# Reading the interface of a minibinder against YabP

The target is the sporulation protein YabP.

Target sequence: MAYEEKEKLKPASKPHSVSMDDRCRLNVTGVDDVESFDEATVVMNTSQGNLIVRGSGLHIGKISLDVGEIKVEGMITDLSYEEKAHTGGFWSRLFG

Starting minibinder sequence: SNPKKARAEQIQALKAEVSKDGKNAVVEFPPVHIEPENYGKAMMIYRKYNRKLSAIQAELKKTGDVKKAEADLEKATQEYKKAMFDLLAQQ

Predicted complex (target, then binder):
């Protein structure tokens, strides 16, 4: 069976990606906000949940706000995701 | 020279601009060292700046007014630089 389908529409949400070079430069896309940081931890809200970056000497090197790209520099030891109550941001925008 | 002041001067290398296509606020942060006892203060300063950056970006997207975005960005950036310089110089 074969029939022509309409061209797929691109997703409306920002794609999220993470790339890391030499464990010292981290590029993250699909970032909605930087929730907190210090030299040991950076927490970013992303379209796929909260990304928690742990390490030493961490700092935010660059923020590109329209595309939601953030570059983090430093020595990286751990990357993990925490499900943000994904309705928290949504509910905040609706109710408050 | 004063090593604390020299290290605090690093914050002045921060660059903030609207991209060439007029759509994106971009900030490049220099590396600075923050003593552990000052992480809370530094985070408060950054969060204030980040909220202003988010507001500037949202208005730019809505209105397309690049000159206003640049002016707002410059003002917010100088406030951040001063607050961070003062914190870094005294730690």
């Amino acid at each position: 069976m074969a029939y022509e389908e309409k061209e797929k529409l691109k997703p409306a949400s920002k794609p999220h990606s993470v790339s890391m070079d030499d464990r010292c430069r981290l590029n993250v896309t699909g970032v909605d906000d930087v929730e907190s940081f210090d030299e040991a931890t950076v927490v970013m809200n992303t379209s796929q949940g909260n990304l928690i970056v742990r390490g030493s000497g961490l700092h935010i090197g660059k923020i590109s706000l329209d595309v939601g790209e953030i570059k983090v520099e430093g020595m990286i030891t751990d990357l993990s995701y925490e499900e943000k109550a994904h309705t928290g941001g949504f509910w905040s925008r609706l109710f408050g | 020279s004063n090593p604390k002041k020299a290290r605090a001067e690093q914050i002045q290398a921060l660059k903030a601009e609207v991209s060439k296509d007029g759509k994106n606020a971009v900030v490049e942060f220099p590396p600075v060292h923050i003593e552990p006892e000052n992480y809370g203060k530094a985070m408060m300063i950054y969060r204030k700046y980040n909220r202003k950056l988010s507001a500037i970006q949202a208005e730019l997207k809505k209105t397309g007014d690049v000159k206003k975005a640049e002016a707002d960005l410059e003002k917010a950036t100088q406030e951040y630089k001063k607050a961070m310089f003062d914190l870094l110089a005294q730690q």

Every structure and every effect on binding described here is a computed prediction rather than a measurement.

## Strand 2, its leading loop and helix 3

The first mutant carries E28Q in strand 2 of the binder, where the glutamate rests against target K62. Should we expect weaker or stronger binding?

Prediction: Neither. Glutamine lies against K62 too, which suggests that the negative charge adds little. The starting design remains the parent, the best design so far, from which each mutant is made and against which it is judged.

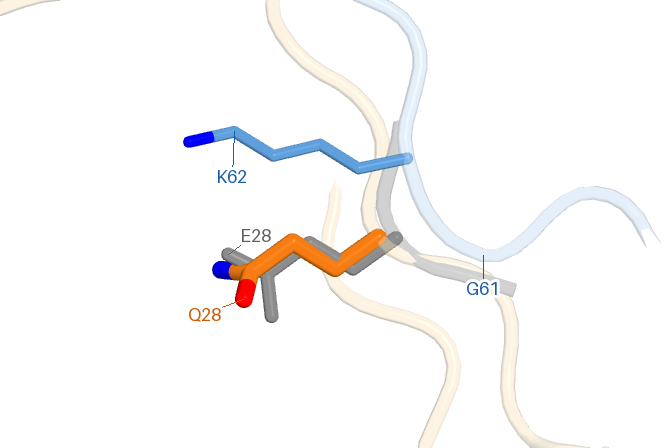
E28Q beside target G61 and K62, with the old side chain in gray, the new one in orange and target residues in blue. In every panel, a dashed line is a polar contact in that particular model; the text goes by what most predictions agree on, which may be fewer bonds.

F85E replaces a phenylalanine in binder helix 3 that has no lasting contact with the target. If we skip it, do we miss a better binder?

Prediction: No, it binds about the same. The glutamate does not engage YabP either, probably the reason such a drastic change in chemistry matters so little.

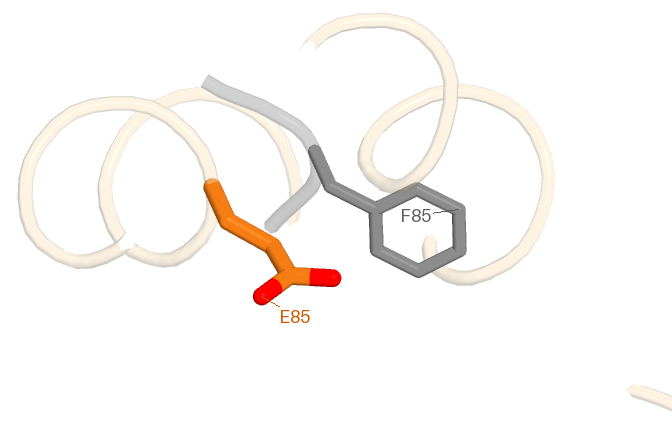
F85E, with no target residue near enough to be drawn.

N24H alters the binder loop before strand 2, where asparagine touches target S64 and D66 and hydrogen-bonds to the backbone of L65 and D66. If we can only afford improvements, does it qualify?

Prediction: It does not; binding falls sharply. The mutant cannot be placed reliably on the target. Perhaps the bulkier ring cannot reproduce the small amide's hydrogen bonds.

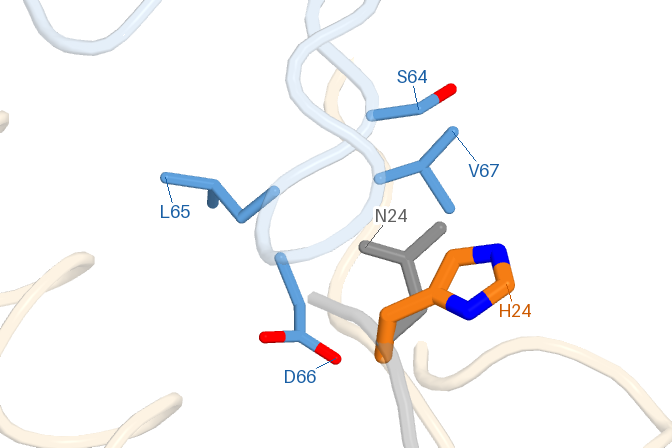
N24H with target S64, L65, D66 and V67.

V27L enlarges a binder strand 2 residue whose backbone hydrogen-bonds to that of target I63. Is the mutant expected to keep, gain or lose binding?

Prediction: It is likely to lose binding. The backbone pairing survives and leucine reaches target L65, but binder L53 loses its own contact with L65. The longer side chain may simply displace a useful neighbour.

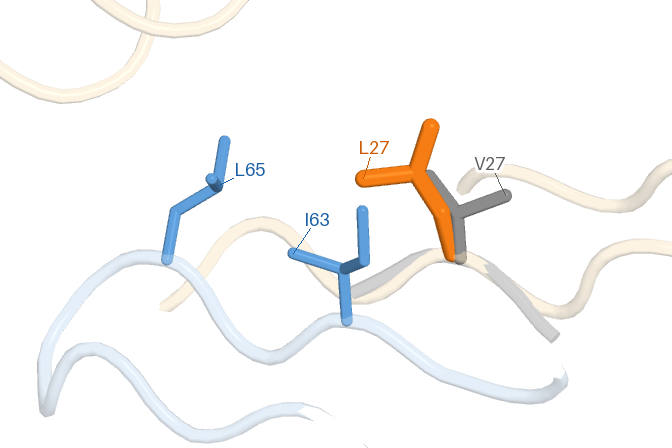
V27L with target I63 and L65.

F29Y adds a hydroxyl in binder strand 2, where phenylalanine lies against target I60, G61 and I63 and pairs with the backbone of G61. What, if anything, should this do to binding?

Prediction: Probably weaken it greatly. No dependable bound arrangement emerges. A plausible reason is that a hydroxyl is costly to bury among nonpolar side chains, where it gives up water without finding another partner.

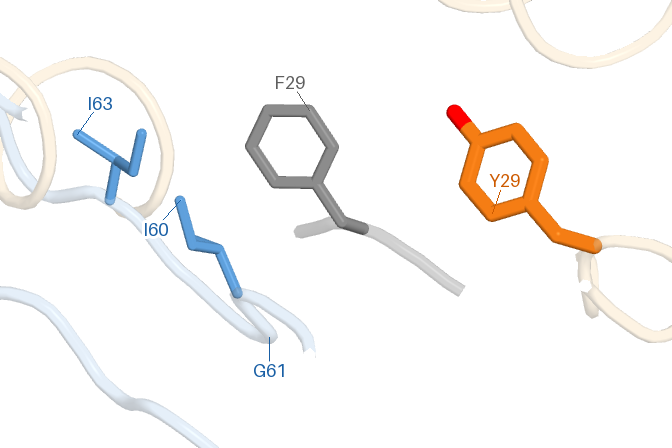
F29Y, with the mutant laid onto the earlier design's pose, near target I60, G61 and I63.

## The middle of helix 2

Y46F removes a hydroxyl from a binder helix 2 ring that sits against target V34, F37 and I63. Is the modelled binding weaker or stronger?

Prediction: Stronger. Phenylalanine keeps those contacts and adds target I60. This hydrophobic patch appears to suit a ring without a polar tip. Y46F is carried forward into the parent.

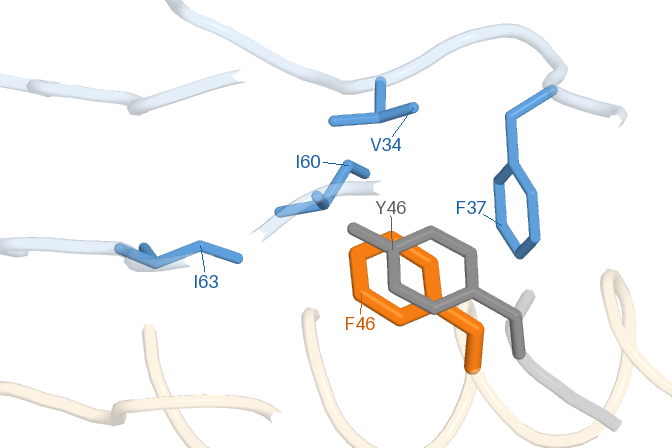
Y46F among target V34, F37, I60 and I63.

One turn along the helix, N50L replaces an asparagine that hydrogen-bonds to target D33. Would dropping this mutant cost us a better binder?

Prediction: Yes, it binds better. Leucine settles against target V34, and binder R51 comes into contact with target L94. Extending the hydrophobic patch beside binder F46 may be worth more than a hydrogen bond for which water competes. The parent is now Y46F/N50L.

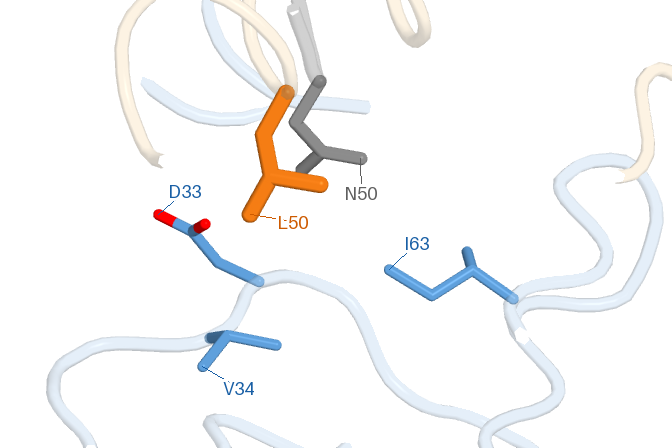
N50L with target D33, V34 and I63.

## Along the target's strand edge and adjoining loop

F29Y is now made in the Y46F/N50L parent, where binder F29 still meets target I60, G61 and I63. Does it earn a place among the improvements?

Prediction: No, binding goes down, though less steeply than in the starting design. Tyrosine retains the local contacts, yet binder V26, P31 and H33 lose touch with target S64, H59 and E39, respectively. Accommodating the hydroxyl may shift the strand and the loop after it.

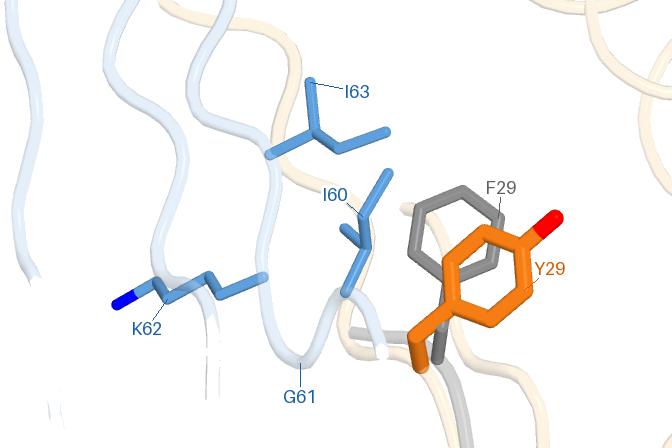
F29Y with target I60, G61, K62 and I63.

L53I moves the branch point of a binder helix 2 side chain that leans on target L65. Do we expect binding to hold, rise or fall?

Prediction: It is likely to hold. Isoleucine still meets L65, so either shape seems adequate, although binder R51 parts from target L94. The parent keeps L53.

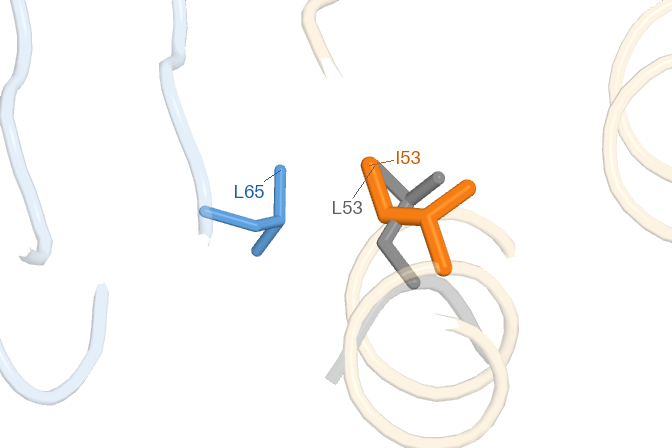
L53I beside target L65.

N24R puts a long, charged side chain in place of the binder loop asparagine that hydrogen-bonds to the backbone of target L65 and D66. What effect would you expect?

Prediction: Probably weaker binding. Arginine only grazes target S64, L65 and D66, and a new salt bridge from binder K61 to target D66 apparently fails to compensate. Taken with N24H, this suggests that the site suits a short amide able to reach the backbone at the proper angle.

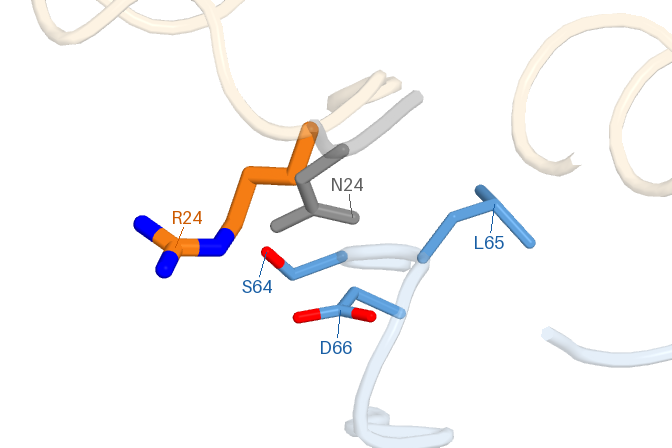
N24R with target S64, L65 and D66.

## The arginines of helix 2

R51I removes a charge from binder helix 2, where the arginine lies against target L94. Weaker or stronger?

Prediction: Neither. Isoleucine hardly reaches L94, which suggests, as L53I does, that this contact contributes little. The parent is unchanged.

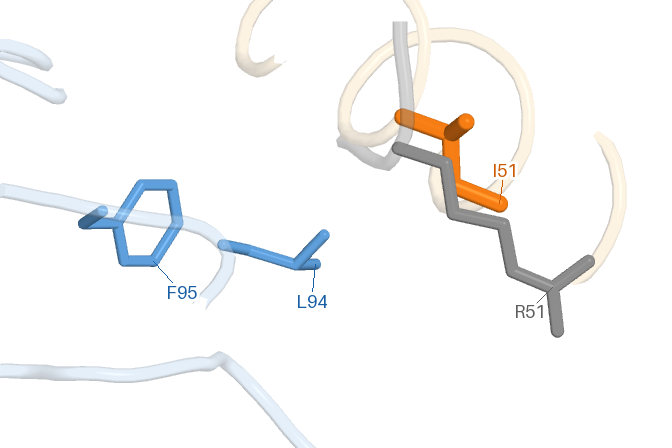
R51I near target L94 and F95.

R47L replaces a binder arginine that, in this parent, forms a salt bridge with target D33 and hydrogen-bonds to the backbone of V34 and E35. If we leave it out, do we overlook a better binder?

Prediction: No, binding declines. Leucine touches target V34 but can make none of those polar interactions, the likeliest cause of the loss. Binder H33 and R51 also let go of target E39 and L94, respectively.

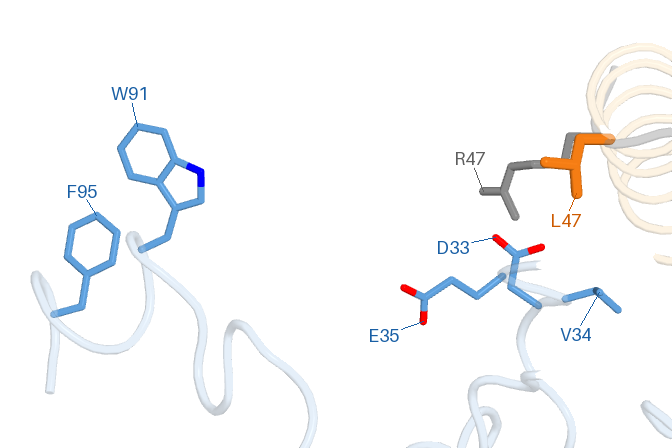
R47L with target D33, V34, E35, W91 and F95.

## The centre of strand 2

V27D puts an acid where the binder's valine pairs, backbone to backbone, with target I63. With room only for mutants that improve binding, do we take this one?

Prediction: We do not; binding drops steeply. There is no trustworthy bound structure to inspect. Aspartate favors strands much less than valine does, and its charge may be partly buried here. Since leucine also fares worse, a compact, β-branched, nonpolar residue seems to fit best.

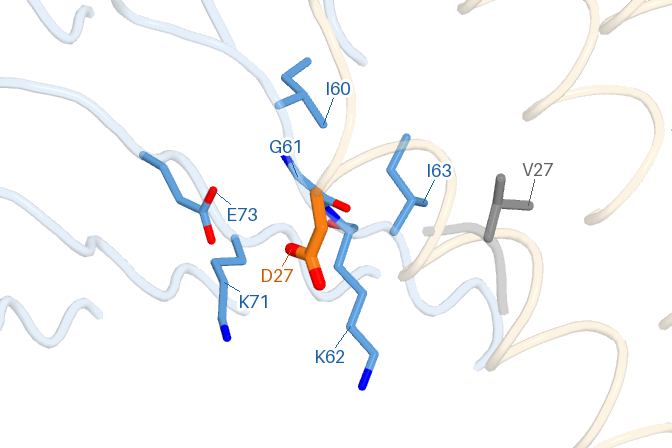
V27D, with the mutant laid onto the earlier design's pose, near target I60, G61, K62, I63, K71 and E73.

## Along the face of helix 2

Y39F takes the hydroxyl off a binder helix 2 tyrosine that rests on target D38. Will the mutant keep, gain or lose binding?

Prediction: It is likely to keep it. Phenylalanine rests on D38 as well, so the ring seems sufficient, while binder R51 slips away from target L94. The same substitution helps at binder position 46, presumably because the surroundings there are more hydrophobic. The parent retains Y39.

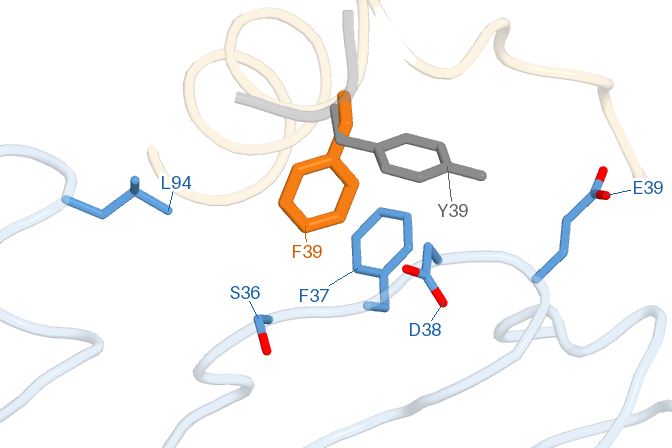
Y39F with target S36, F37, D38, E39 and L94.

R51L puts leucine in place of the binder arginine next to target L94. What should that do to the strength of binding?

Prediction: Probably nothing. Leucine only brushes L94, and binder L50 loses contact with target V34 at no evident cost. That cautions us against crediting the gain from N50L to its V34 contact alone. R51 stays.

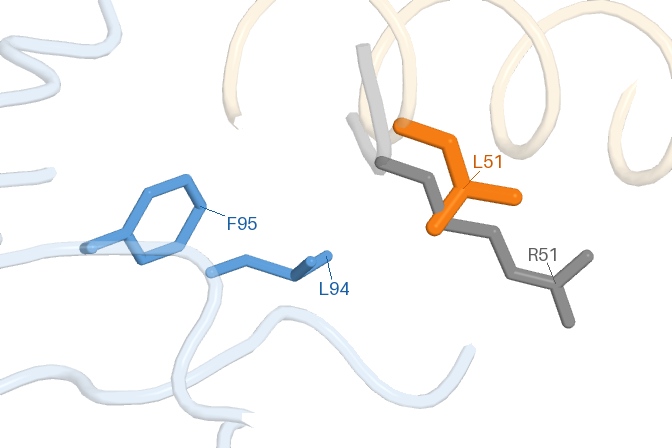
R51L near target L94 and F95.

M43N puts a shorter, polar side chain into binder helix 2, where methionine lies against target S36 and F37. Does binding come out weaker or stronger?

Prediction: Stronger. Asparagine preserves those contacts and hydrogen-bonds to the backbone of F37. Binder Y39 now touches target F37 and binder R47 rests against target E35, while the links from binder H33 to target E39 and binder R51 to target L94 disappear. The new hydrogen bond may seat the helix more snugly. The parent becomes M43N/Y46F/N50L.

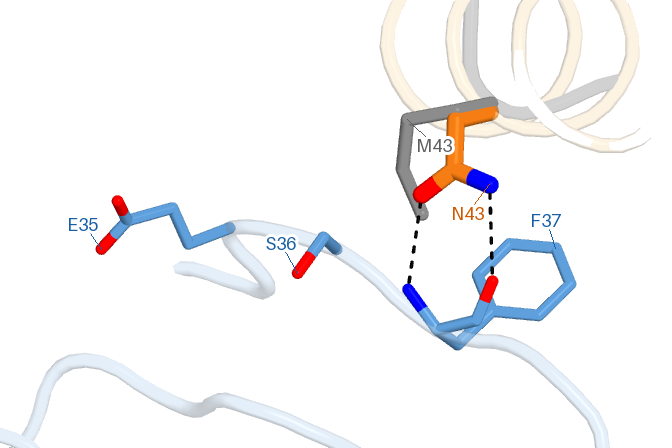
M43N, with the old binder laid onto the new pose, beside target E35, S36 and F37.

## Strand 2 beside target L65

A25I enlarges a binder alanine that touches target L65 and pairs with its backbone. Would we miss a better binder by setting it aside?

Prediction: No, it binds about the same. Isoleucine makes the same contacts, suggesting that backbone pairing matters more here than side-chain size. The parent keeps A25.

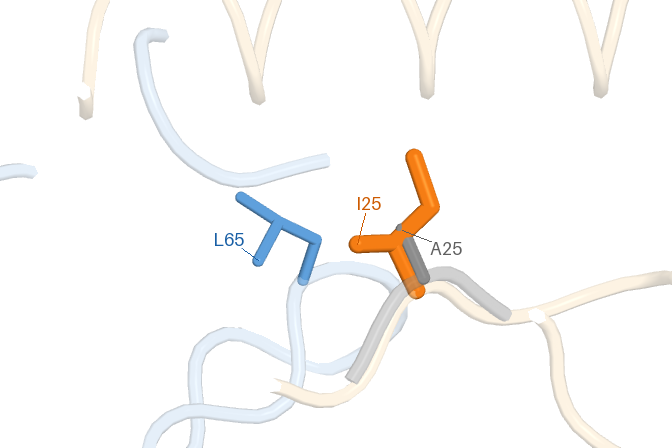
A25I, with the old binder laid onto the new pose, beside target L65.

## What YabP asks of a binder

The best design in the series is M43N/Y46F/N50L. It is predicted to bind far better than the start, and its interface is modelled with confidence.

Final sequence: SNPKKARAEQIQALKAEVSKDGKNAVVEFPPVHIEPENYGKANMIFRKYLRKLSAIQAELKKTGDVKKAEADLEKATQEYKKAMFDLLAQQ

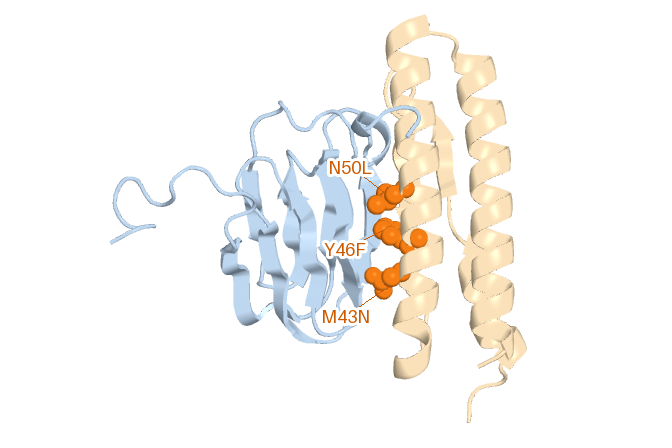
The whole final complex, with the target in pale blue, the binder in pale orange and side chains that differ from the start as orange spheres.

The predictions favor a binder strand whose A25, V27 and F29 pair with the backbone of target L65, I63 and G61. Among the residues tried, they prefer a small amide at binder position 24, a compact valine at 27 and a ring without a hydroxyl at 29.

On binder helix 2, they favor nonpolar side chains over the target's hydrophobic patch, with F46 against target V34, F37, I60 and I63, and L50 beside target V34. Polar side chains are preferred where partners await them: binder N43 reaches the backbone of target F37, and binder R47 engages target D33 and the nearby backbone.

Binder positions 25, 28, 39, 51, 53 and 85 tolerate the mutations tried, although R51 forms a salt bridge with target D33 in the final design and is not tested again there. The predictions argue against histidine or arginine at 24, extra length or negative charge at 27, tyrosine at 29, and trading the arginine at 47 for leucine.